# Side-chain swaps in a minibinder against a Latilactobacillus nitroreductase family protein

The target was a nitroreductase family protein from Latilactobacillus.

Target sequence: MATGGTLASIKADHLERTQNKVKGNSDLAVIHRVDWGQAMAENSRVWNAEISDYLGEEGLAAFSDLQMHLFNAPAVIYLTVERKVSPWMIYDMGAFSQSILLAAANEQVDTIPAYETAKYPDAIRKIVGTPDNEVIIGGIAMGYRSEGKINQFHAKRSPLDHFLTIKH

Starting binder sequence: SKFSPSIRALLAIDDPAMPEALEEIFDFLARKDSGDGSSGELAELLSYRLPTRRGRRVRLTAVFESS

The predicted pose of the binder on its target:
């Protein structure tokens, strides 16, 4: 069943709230920086420095502008589930989301799974008609043609090597 | 768009309705990207209720730009 609502309305609401510095209120809680472990804080700092060095001042401004406009994506997929979200449900939704990303890649559809897409969930629920008893787990911006400089950014391999463990 | 047998099989392991839902979403996105508004399929939203492997239901809602 399709419900009323348009991406344009979601983008307009997102832009207005972002420009007015409205604090995000995603249904899934975020871990504030003060509560990060030392390794997480260090990895984030290194990653931020690498992307800042790669993009430069102009590139960072362009990236921030893309976030404000939900990446100018022609489509967004939202994943919602009934309240009483358990850790196992969050795990399942992560796997579910990854399957969507891989399927999209196979069809040459670019995706951006991003907090930004789910930052203001009450407006999203009203616009798309999501039941009040459902929470938005996440959103995935989608489209063709990934031409921007940001889409060519690759973190240095040593951070990636840190999550590969092979046991024999 | 039609998924290869391998991708379709992988998608169906976790959710038997997933391949068809995604094919519809990607087909619609492709029609909008080509600029073919004459298809008459100007839906702004597609919504699916999908069972997961653990028997929970997830709602997958795709919203699209208007033409």
């Amino acid at each position: 069943m399709a419900t009323g609502g348009t991406l344009a309305s979601i983008k307009a609401d997102h832009l207005e709230r972002t420009q007015n510095k409205v604090k995000g209120n995603s249904d899934l809680a975020v871990i504030h920086r003060v509560d990060w472990g030392q390794a997480m804080a260090e990895n984030s700092r290194v990653w931020n420095a690498e992307i800042s060095d790669y993009l430069g001042e102009e590139g960072l401004a362009a990236f921030s502008d893309l976030q404000m406009h939900l990446f100018n994506a022609p489509a967004v997929i939202y994943l919602t589930v009934e309240r009483k979200v358990s850790p196992w449900m969050i795990y399942d939704m992560g796997a579910f989301s990854q399957s969507i990303l891989l399927a999209a890649a196979n069809e040459q559809v670019d995706t951006i799974p991003a907090y930004e897409t789910a930052k203001y969930p009450d407006a999203i629920r009203k616009i798309v008609g999501t039941p009040d008893n459902e929470v938005i787990i996440g959103g995935i911006a989608m489209g063709y043609r990934s031409e921007g400089k940001i889409n060519q950014f690759h973190a240095k391999r040593s951070p990636l090597d840190h999550f590969l463990t092979i046991k024999h | 768009s039609k998924f290869s047998p391998s991708i379709r099989a992988l998608l169906a392991i976790d959710d038997p309705a997933m391949p068809e839902a995604l094919e519809e979403i990607f087909d619609f996105l492709a029609r909008k990207d080509s600029g073919d508004g004459s298809s008459g399929e100007l839906a702004e939203l597609l919504s699916y209720r999908l069972p997961t492997r653990r028997g929970r239901r997830v709602r997958l809602t795709a919203v699209f730009e208007s033409s």

Nothing was measured: all structures and effects on binding were computed.

## Trial 1: T61I

With T61I, the binder was predicted to bind about as well as before. In the binder's second strand, Ile61 kept threonine's backbone hydrogen bond with target Tyr78 and its packing on target Val128, so the more hydrophobic side chain found no new partner. The starting design remained the incumbent.

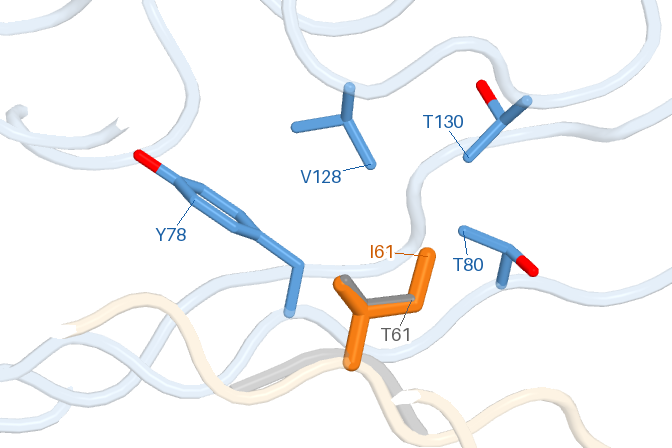
T61I near target Tyr78 and Val128, with the old side chain gray, the new one orange and target residues blue. Here and below, any dashes link polar atoms that lie close in one sampled model; a bond that most other predictions lack is treated as absent in the text.

## Trial 2: L22H+L60M

The bottom line on L22H+L60M was far poorer predicted binding. Leu22, in the binder's second helix, had rested on target Ile100, and Leu60, in its second strand, on target Ile77 and Leu79. The variant could not be placed reliably. A polar histidine or a longer, flexible methionine might have disturbed these hydrophobic contacts, but the trial did not separate them.

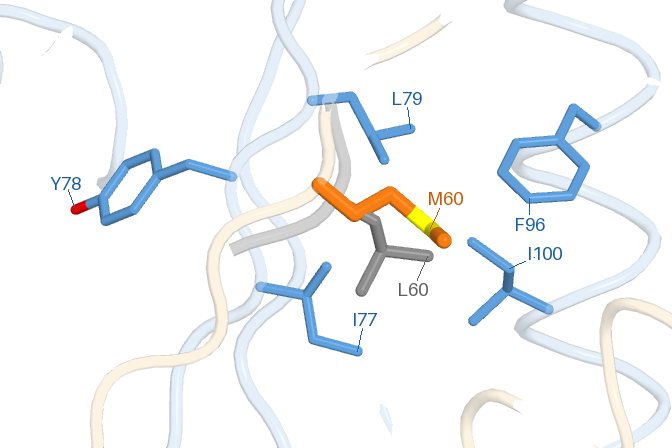
L60M among target Ile77, Leu79, Phe96 and Ile100.

## Trial 3: E44T+L45Q

E44T+L45Q improved predicted binding over the incumbent. The binder's loop residue Glu44 had only grazed the target, whereas Thr44 hydrogen-bonded to the backbone of target Gly4 and Gly5 and packed on Thr6. In the binder's first strand, Gln45 kept leucine's contact with target Val128 and added hydrogen bonds to the backbone of Gly5 and Val128.

Binder Phe64 also gained a backbone hydrogen bond with target Leu7. Neutral polar side chains plausibly suited the accessible backbone near the target's N-terminus, although neither swap could be credited alone. Both were carried forward in the new incumbent.

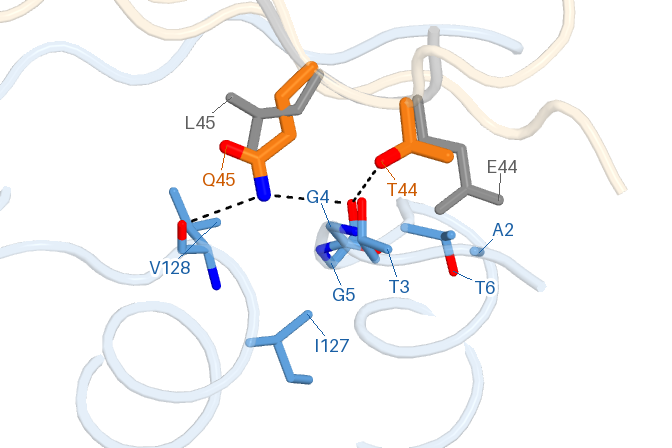
E44T+L45Q beside target Gly4, Gly5, Thr6 and Val128.

## Trial 4: L29D+R49P

As for L29D+R49P, the binder ended up far worse in predicted binding. Leu29, in its second helix, had packed on target Pro74, Gly143 and Tyr144, while Arg49, in its first strand, had scarcely reached target Glu82. No dependable complex emerged. Aspartate would put a charge against a largely nonpolar patch, and proline removes a backbone hydrogen-bond donor from a strand, so either could have been responsible.

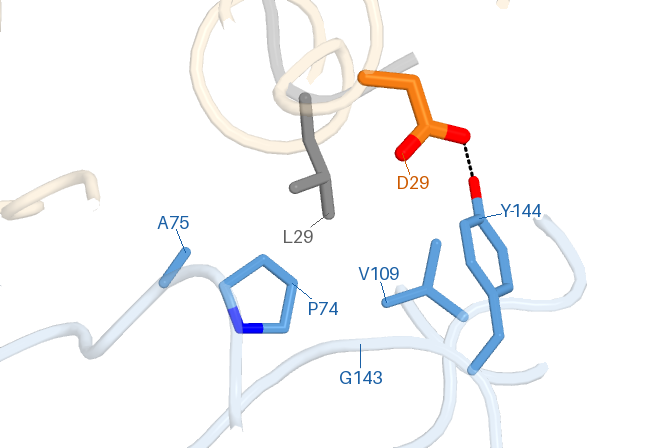
L29D near target Pro74, Gly143 and Tyr144.

## Trial 5: L29Q

For L29Q, the result was much poorer predicted binding. The binder again lacked a reliable placement, this time with only Leu29 changed. Even an uncharged polar residue failed to substitute, suggesting that the patch around target Pro74 and Tyr144 called for a hydrophobic partner.

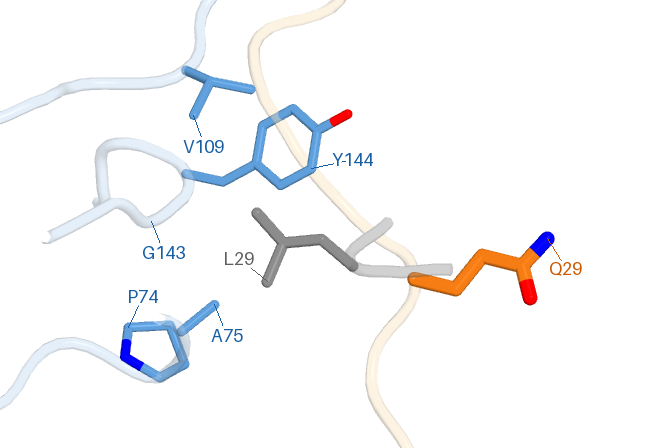
L29Q laid onto the earlier design's pose, near target Pro74, Gly143 and Tyr144.

## Trial 6: R57T+L60V

Under R57T+L60V, predicted binding held steady against the incumbent. Position 57 of the binder's second strand only brushed target Thr80 and Val81, whether arginine or threonine. Binder Val60 lost leucine's contact with target Ile77 but kept Leu79 and Phe96, and binder Thr52 gained packing on target Met93. A smaller branched hydrophobe, well suited to strands, thus appeared tolerable at 60. Neither swap was kept.

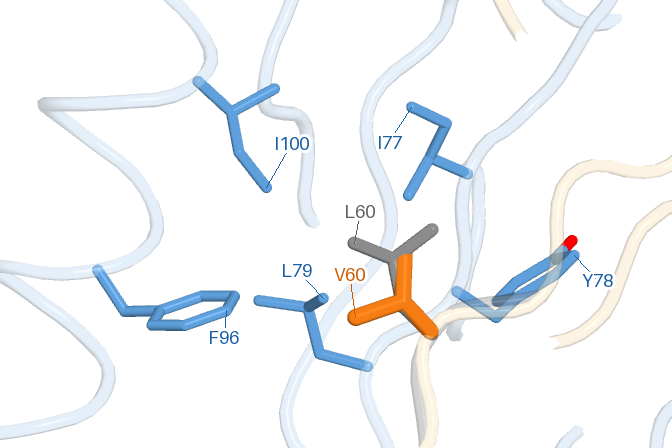
L60V among target Ile77, Leu79 and Phe96.

## Trial 7: T61I

When T61I was made in the current incumbent, the binder was predicted to bind worse. Binder Ile61 again preserved the contacts with target Tyr78 and Val128. However, binder Thr44 and Gln45 lost their hydrogen bonds to target Gly5, and Thr44 came away from target Thr6. The starting design had lacked those hydrogen bonds, which might explain why the same swap had been harmless there.

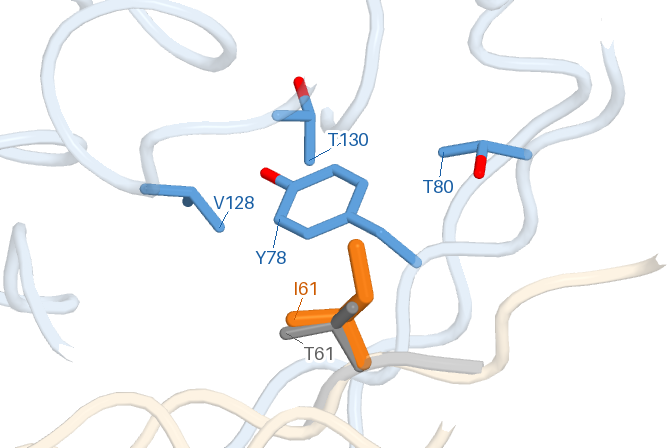
T61I near target Tyr78, Thr80 and Val128.

## Trial 8: A62L

The bottom line on A62L was poorer predicted binding. Ala62, in the binder's second strand, had lain at the edge of contact with target Val76 and Ile77, and leucine packed on Ile77. Elsewhere, binder Ile7 lost target Asn106, binder Leu29 lost target Pro74, and binder Gln45 lost its hydrogen bond to target Gly5. The added bulk may have shifted the binder, costing more than the new contact supplied.

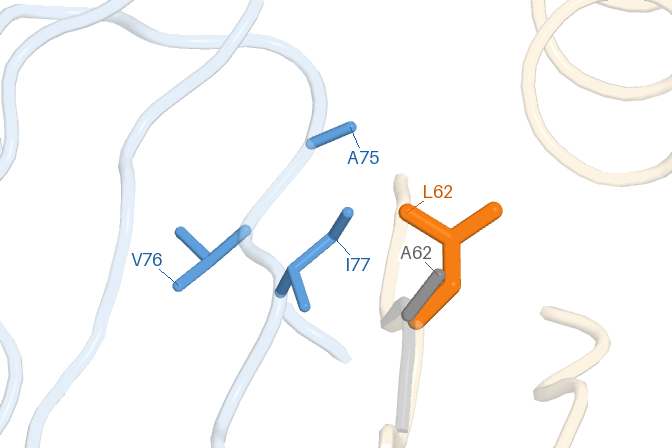
A62L beside target Ala75, Val76 and Ile77.

## Trial 9: L11Q+L60Y

With L11Q+L60Y, predicted binding deteriorated sharply relative to the incumbent. Leu11, in the binder's first helix, had covered target Ser99 and Ala103, and binder Leu60 had sat against target Ile77, Leu79 and Phe96. The variant's position on the target was uncertain. Glutamine made one contact more polar and tyrosine may have overfilled the other, but their shares of the loss were unresolved.

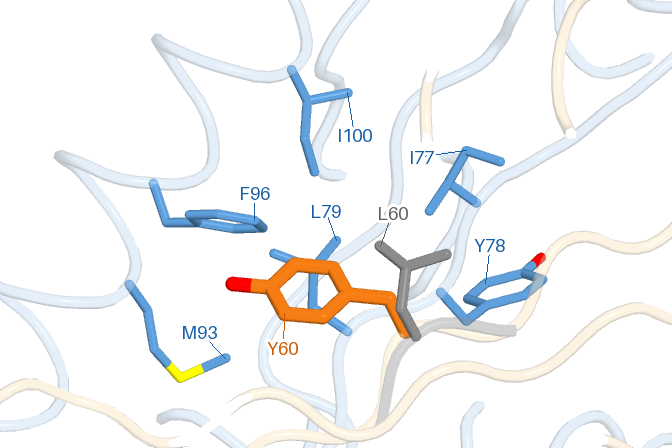
L60Y among target Ile77, Leu79, Met93 and Phe96.

## Trial 10: T61Y

As for T61Y, the binder ended up with weaker predicted binding. Binder Tyr61 kept threonine's contacts, added packing on target Thr80 and Thr130, and hydrogen-bonded to target Glu134. Along the same strand, binder Arg56 exchanged hydrogen bonds to the backbone of target Glu82 and Lys84 for a salt bridge with Asp92, and binder Val58 lost target Val81. As with isoleucine in this incumbent, a larger side chain seemed to unsettle contacts elsewhere.

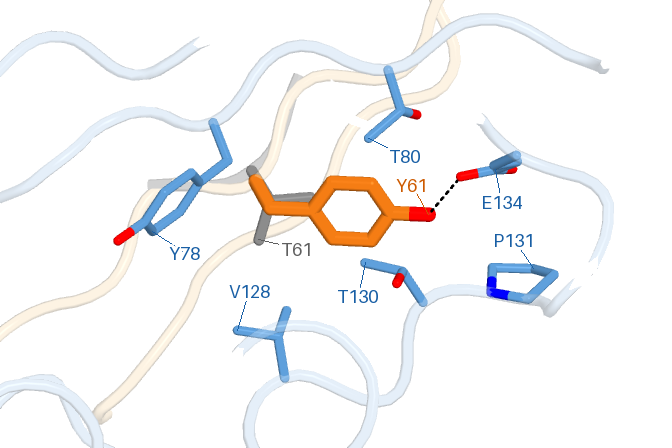
T61Y near target Thr80, Val128, Thr130 and Glu134.

## Trial 11: P51R

P51R brought a large improvement in predicted binding. Pro51, in the binder's first strand, had made no consistent contact, and Arg51 only skimmed target Phe96, while binder Ile25 lost its packing on target Ile77. These contacts did not explain the gain. Removing proline may have favored the strand's conformation, though this was untested. The variant became the incumbent.

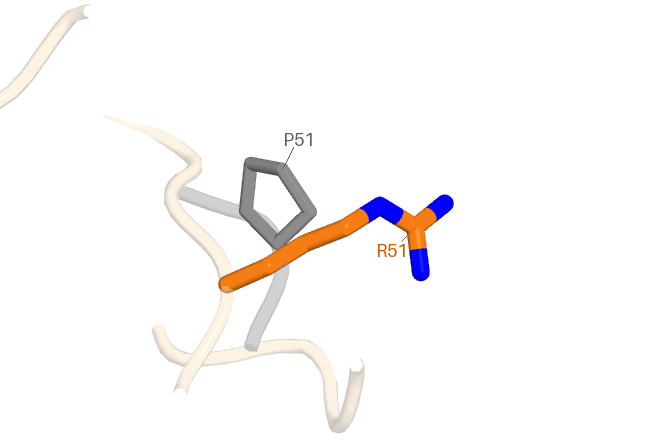
P51R, with no target residue close enough to be drawn.

## Trial 12: R53Q+R59H

For R53Q+R59H, the result was far poorer predicted binding. The binder's loop residue Arg53 had lain loosely near target Asp92. Arg59, in its second strand, had paired with the backbone of target Thr80, packed on Pro131 and formed a salt bridge with Glu134. No trustworthy complex was obtained. Histidine, shorter and mostly neutral, would be unlikely to keep that bridge, but both swaps removed positive charge near an acidic target residue.

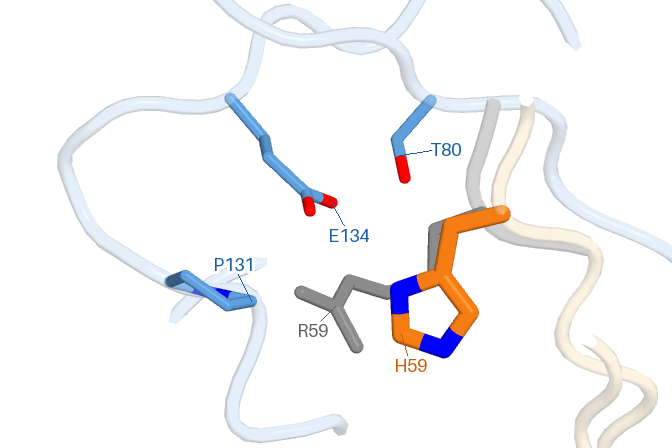
R59H near target Thr80, Pro131 and Glu134.

## Trial 13: F26M+A30Y

Under F26M+A30Y, predicted binding stayed level with the incumbent. In the binder's second helix, Met26 kept phenylalanine's packing on target Ala104 and Met142, giving up Ala103 and Glu107 while reaching Val109. Binder Tyr30, like alanine, hardly met target Tyr144. An aromatic ring therefore seemed dispensable at 26 when another sizable hydrophobe replaced it. The pair was not kept.

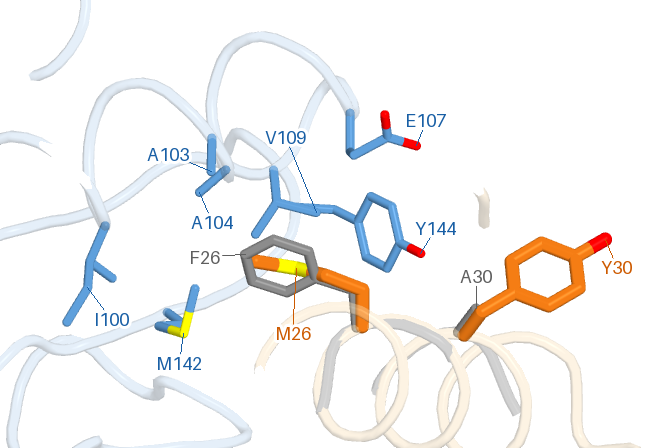
F26M+A30Y near target Ala104, Val109, Met142 and Tyr144.

## Trial 14: L11F+L29V

With L11F+L29V, the binder was predicted to bind worse. Binder Phe11 retained target Ser99 and Ala103 and added Leu102, but binder Val29 withdrew from target Pro74 and Val109 and only grazed Tyr144. Binder Ile7 and Gln45 also lost packing, while Ile25 and Phe26 gained some. Valine may have been too short for the patch that leucine covered, although the phenylalanine could also have contributed.

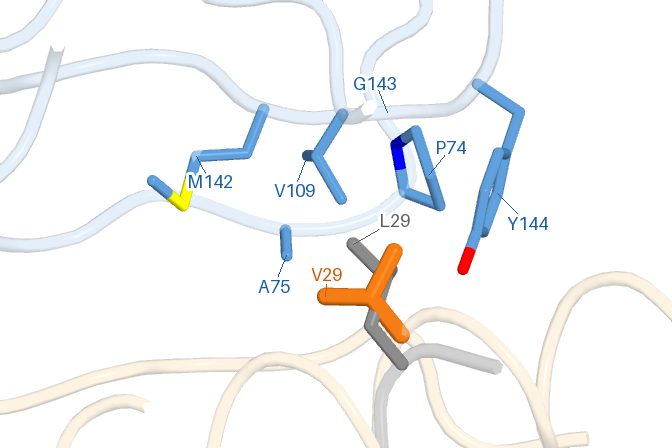
L29V near target Pro74, Val109 and Tyr144.

## Trial 15: L60M

The bottom line on L60M was much poorer predicted binding. Replacing binder Leu60 alone left no convincing arrangement on the target, so this swap might have sufficed for the loss in trial 2. Given the results with valine and tyrosine, the site at target Ile77, Leu79 and Phe96 appeared to prefer a compact, branched side chain, with hydrophobicity alone being insufficient.

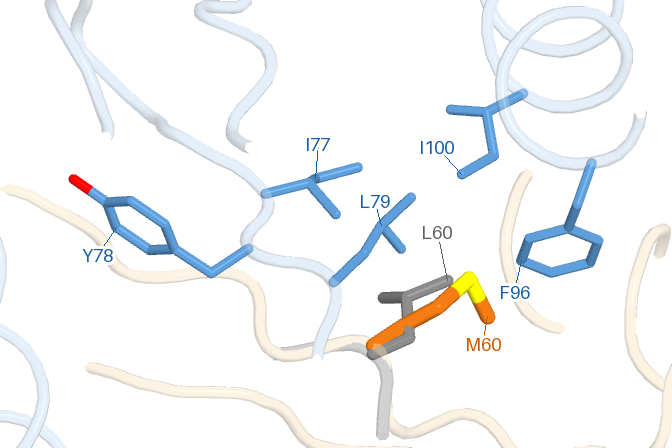
L60M among target Ile77, Leu79 and Phe96.

## Trial 16: D33W+Q45V

With D33W+Q45V, predicted binding held steady against the incumbent. Trp33, in the binder's second helix, packed on target Tyr144 as aspartate had. Binder Val45 packed on target Gly5 but lost glutamine's hydrogen bonds and its contact with target Val128, which binder Val63 now touched. Either those bonds were dispensable or the other changes offset their loss. Neither swap was kept.

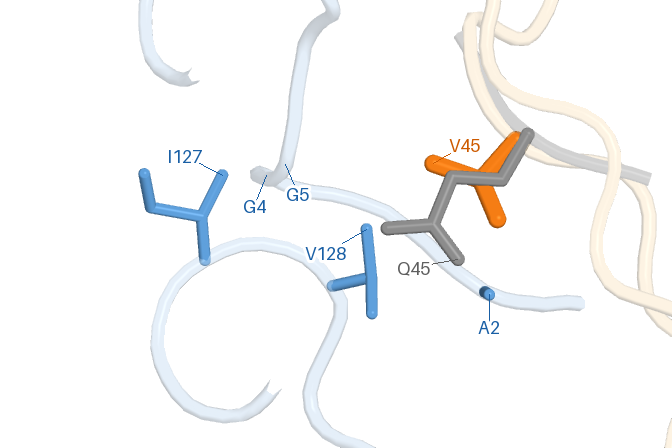
Q45V beside target Gly4, Gly5 and Val128.

## Trial 17: L10A+T44E

As for L10A+T44E, the binder ended up with about the same predicted binding. Ala10, in its first helix, gave up leucine's packing on target Ser99 and Leu102. Binder Glu44 rested on target Gly5 without threonine's hydrogen bonds, and binder Phe64 lost its backbone bond with target Leu7. The contacts did not explain why these losses cost so little, but neither Leu10 nor Thr44 appeared essential here. The incumbent stood.

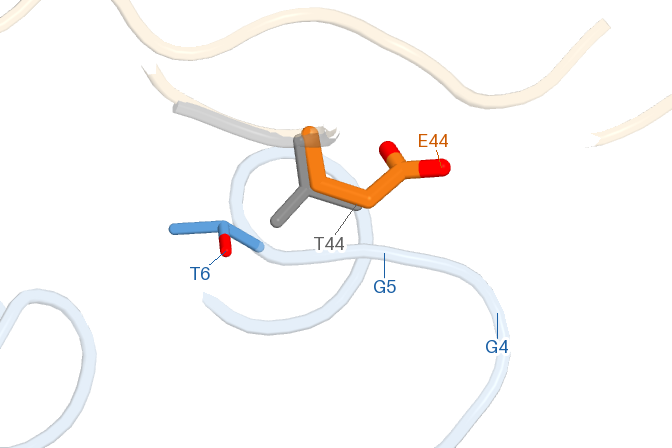
T44E beside target Gly4, Gly5 and Thr6.

## Trial 18: A30K

For A30K, the result was essentially unchanged predicted binding. In the binder's second helix, lysine's long chain packed on target Tyr144, which alanine had only brushed, and binder Phe26, Leu29 and Val58 each gained packing. As with tyrosine, a larger residue at 30 brought no evident benefit, consistent with a permissive position at the rim. The swap was not kept.

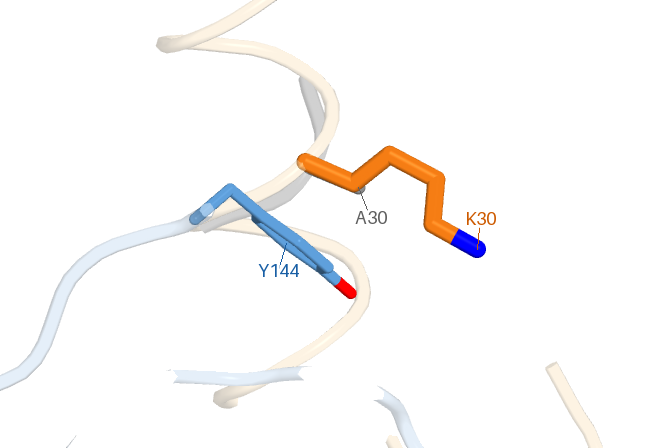
A30K beside target Tyr144.

## The final design and what the target favored

The best design carried E44T+L45Q+P51R. It was predicted to bind far better than the starting design, with a confidently modelled interface.

Final binder sequence: SKFSPSIRALLAIDDPAMPEALEEIFDFLARKDSGDGSSGELATQLSYRLRTRRGRRVRLTAVFESS

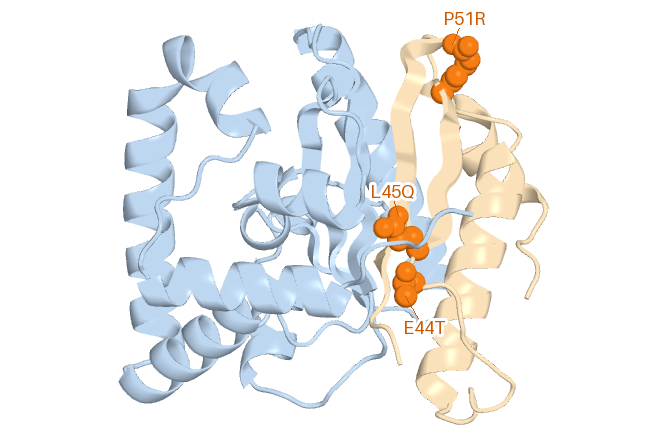
The final complex, with the target pale blue, the binder pale orange and the side chains at 44, 45 and 51 shown as orange spheres.

The predictions favored a binder strand that paired through Arg59, Thr61 and Val63 with the backbone of target Thr80, Tyr78 and Val76. Along it, they preferred leucine or valine at 60, alanine over leucine at 62 and threonine at 61. Binder Arg59 formed a salt bridge with target Glu134, although its contribution was never isolated.

The binder's helices supplied hydrophobic packing: Leu11 on target Ala103, Leu22 on target Ile100, phenylalanine or methionine at 26 on target Ala104 and Met142, and above all Leu29 on target Pro74, Val109 and Tyr144. Binder Thr44 and Gln45 were favored as a pair beside the target's N-terminal backbone, though each could later be replaced alongside another swap. Arginine was strongly preferred to proline at binder position 51, while 10, 30, 33 and 57 appeared permissive.

The predictions argued against polar residues at binder position 29, long or aromatic ones at 60, added bulk at 61 and 62, and removing Arg53 and Arg59 together. Extra contacts at one position did not reliably improve predicted binding, particularly when others were lost elsewhere.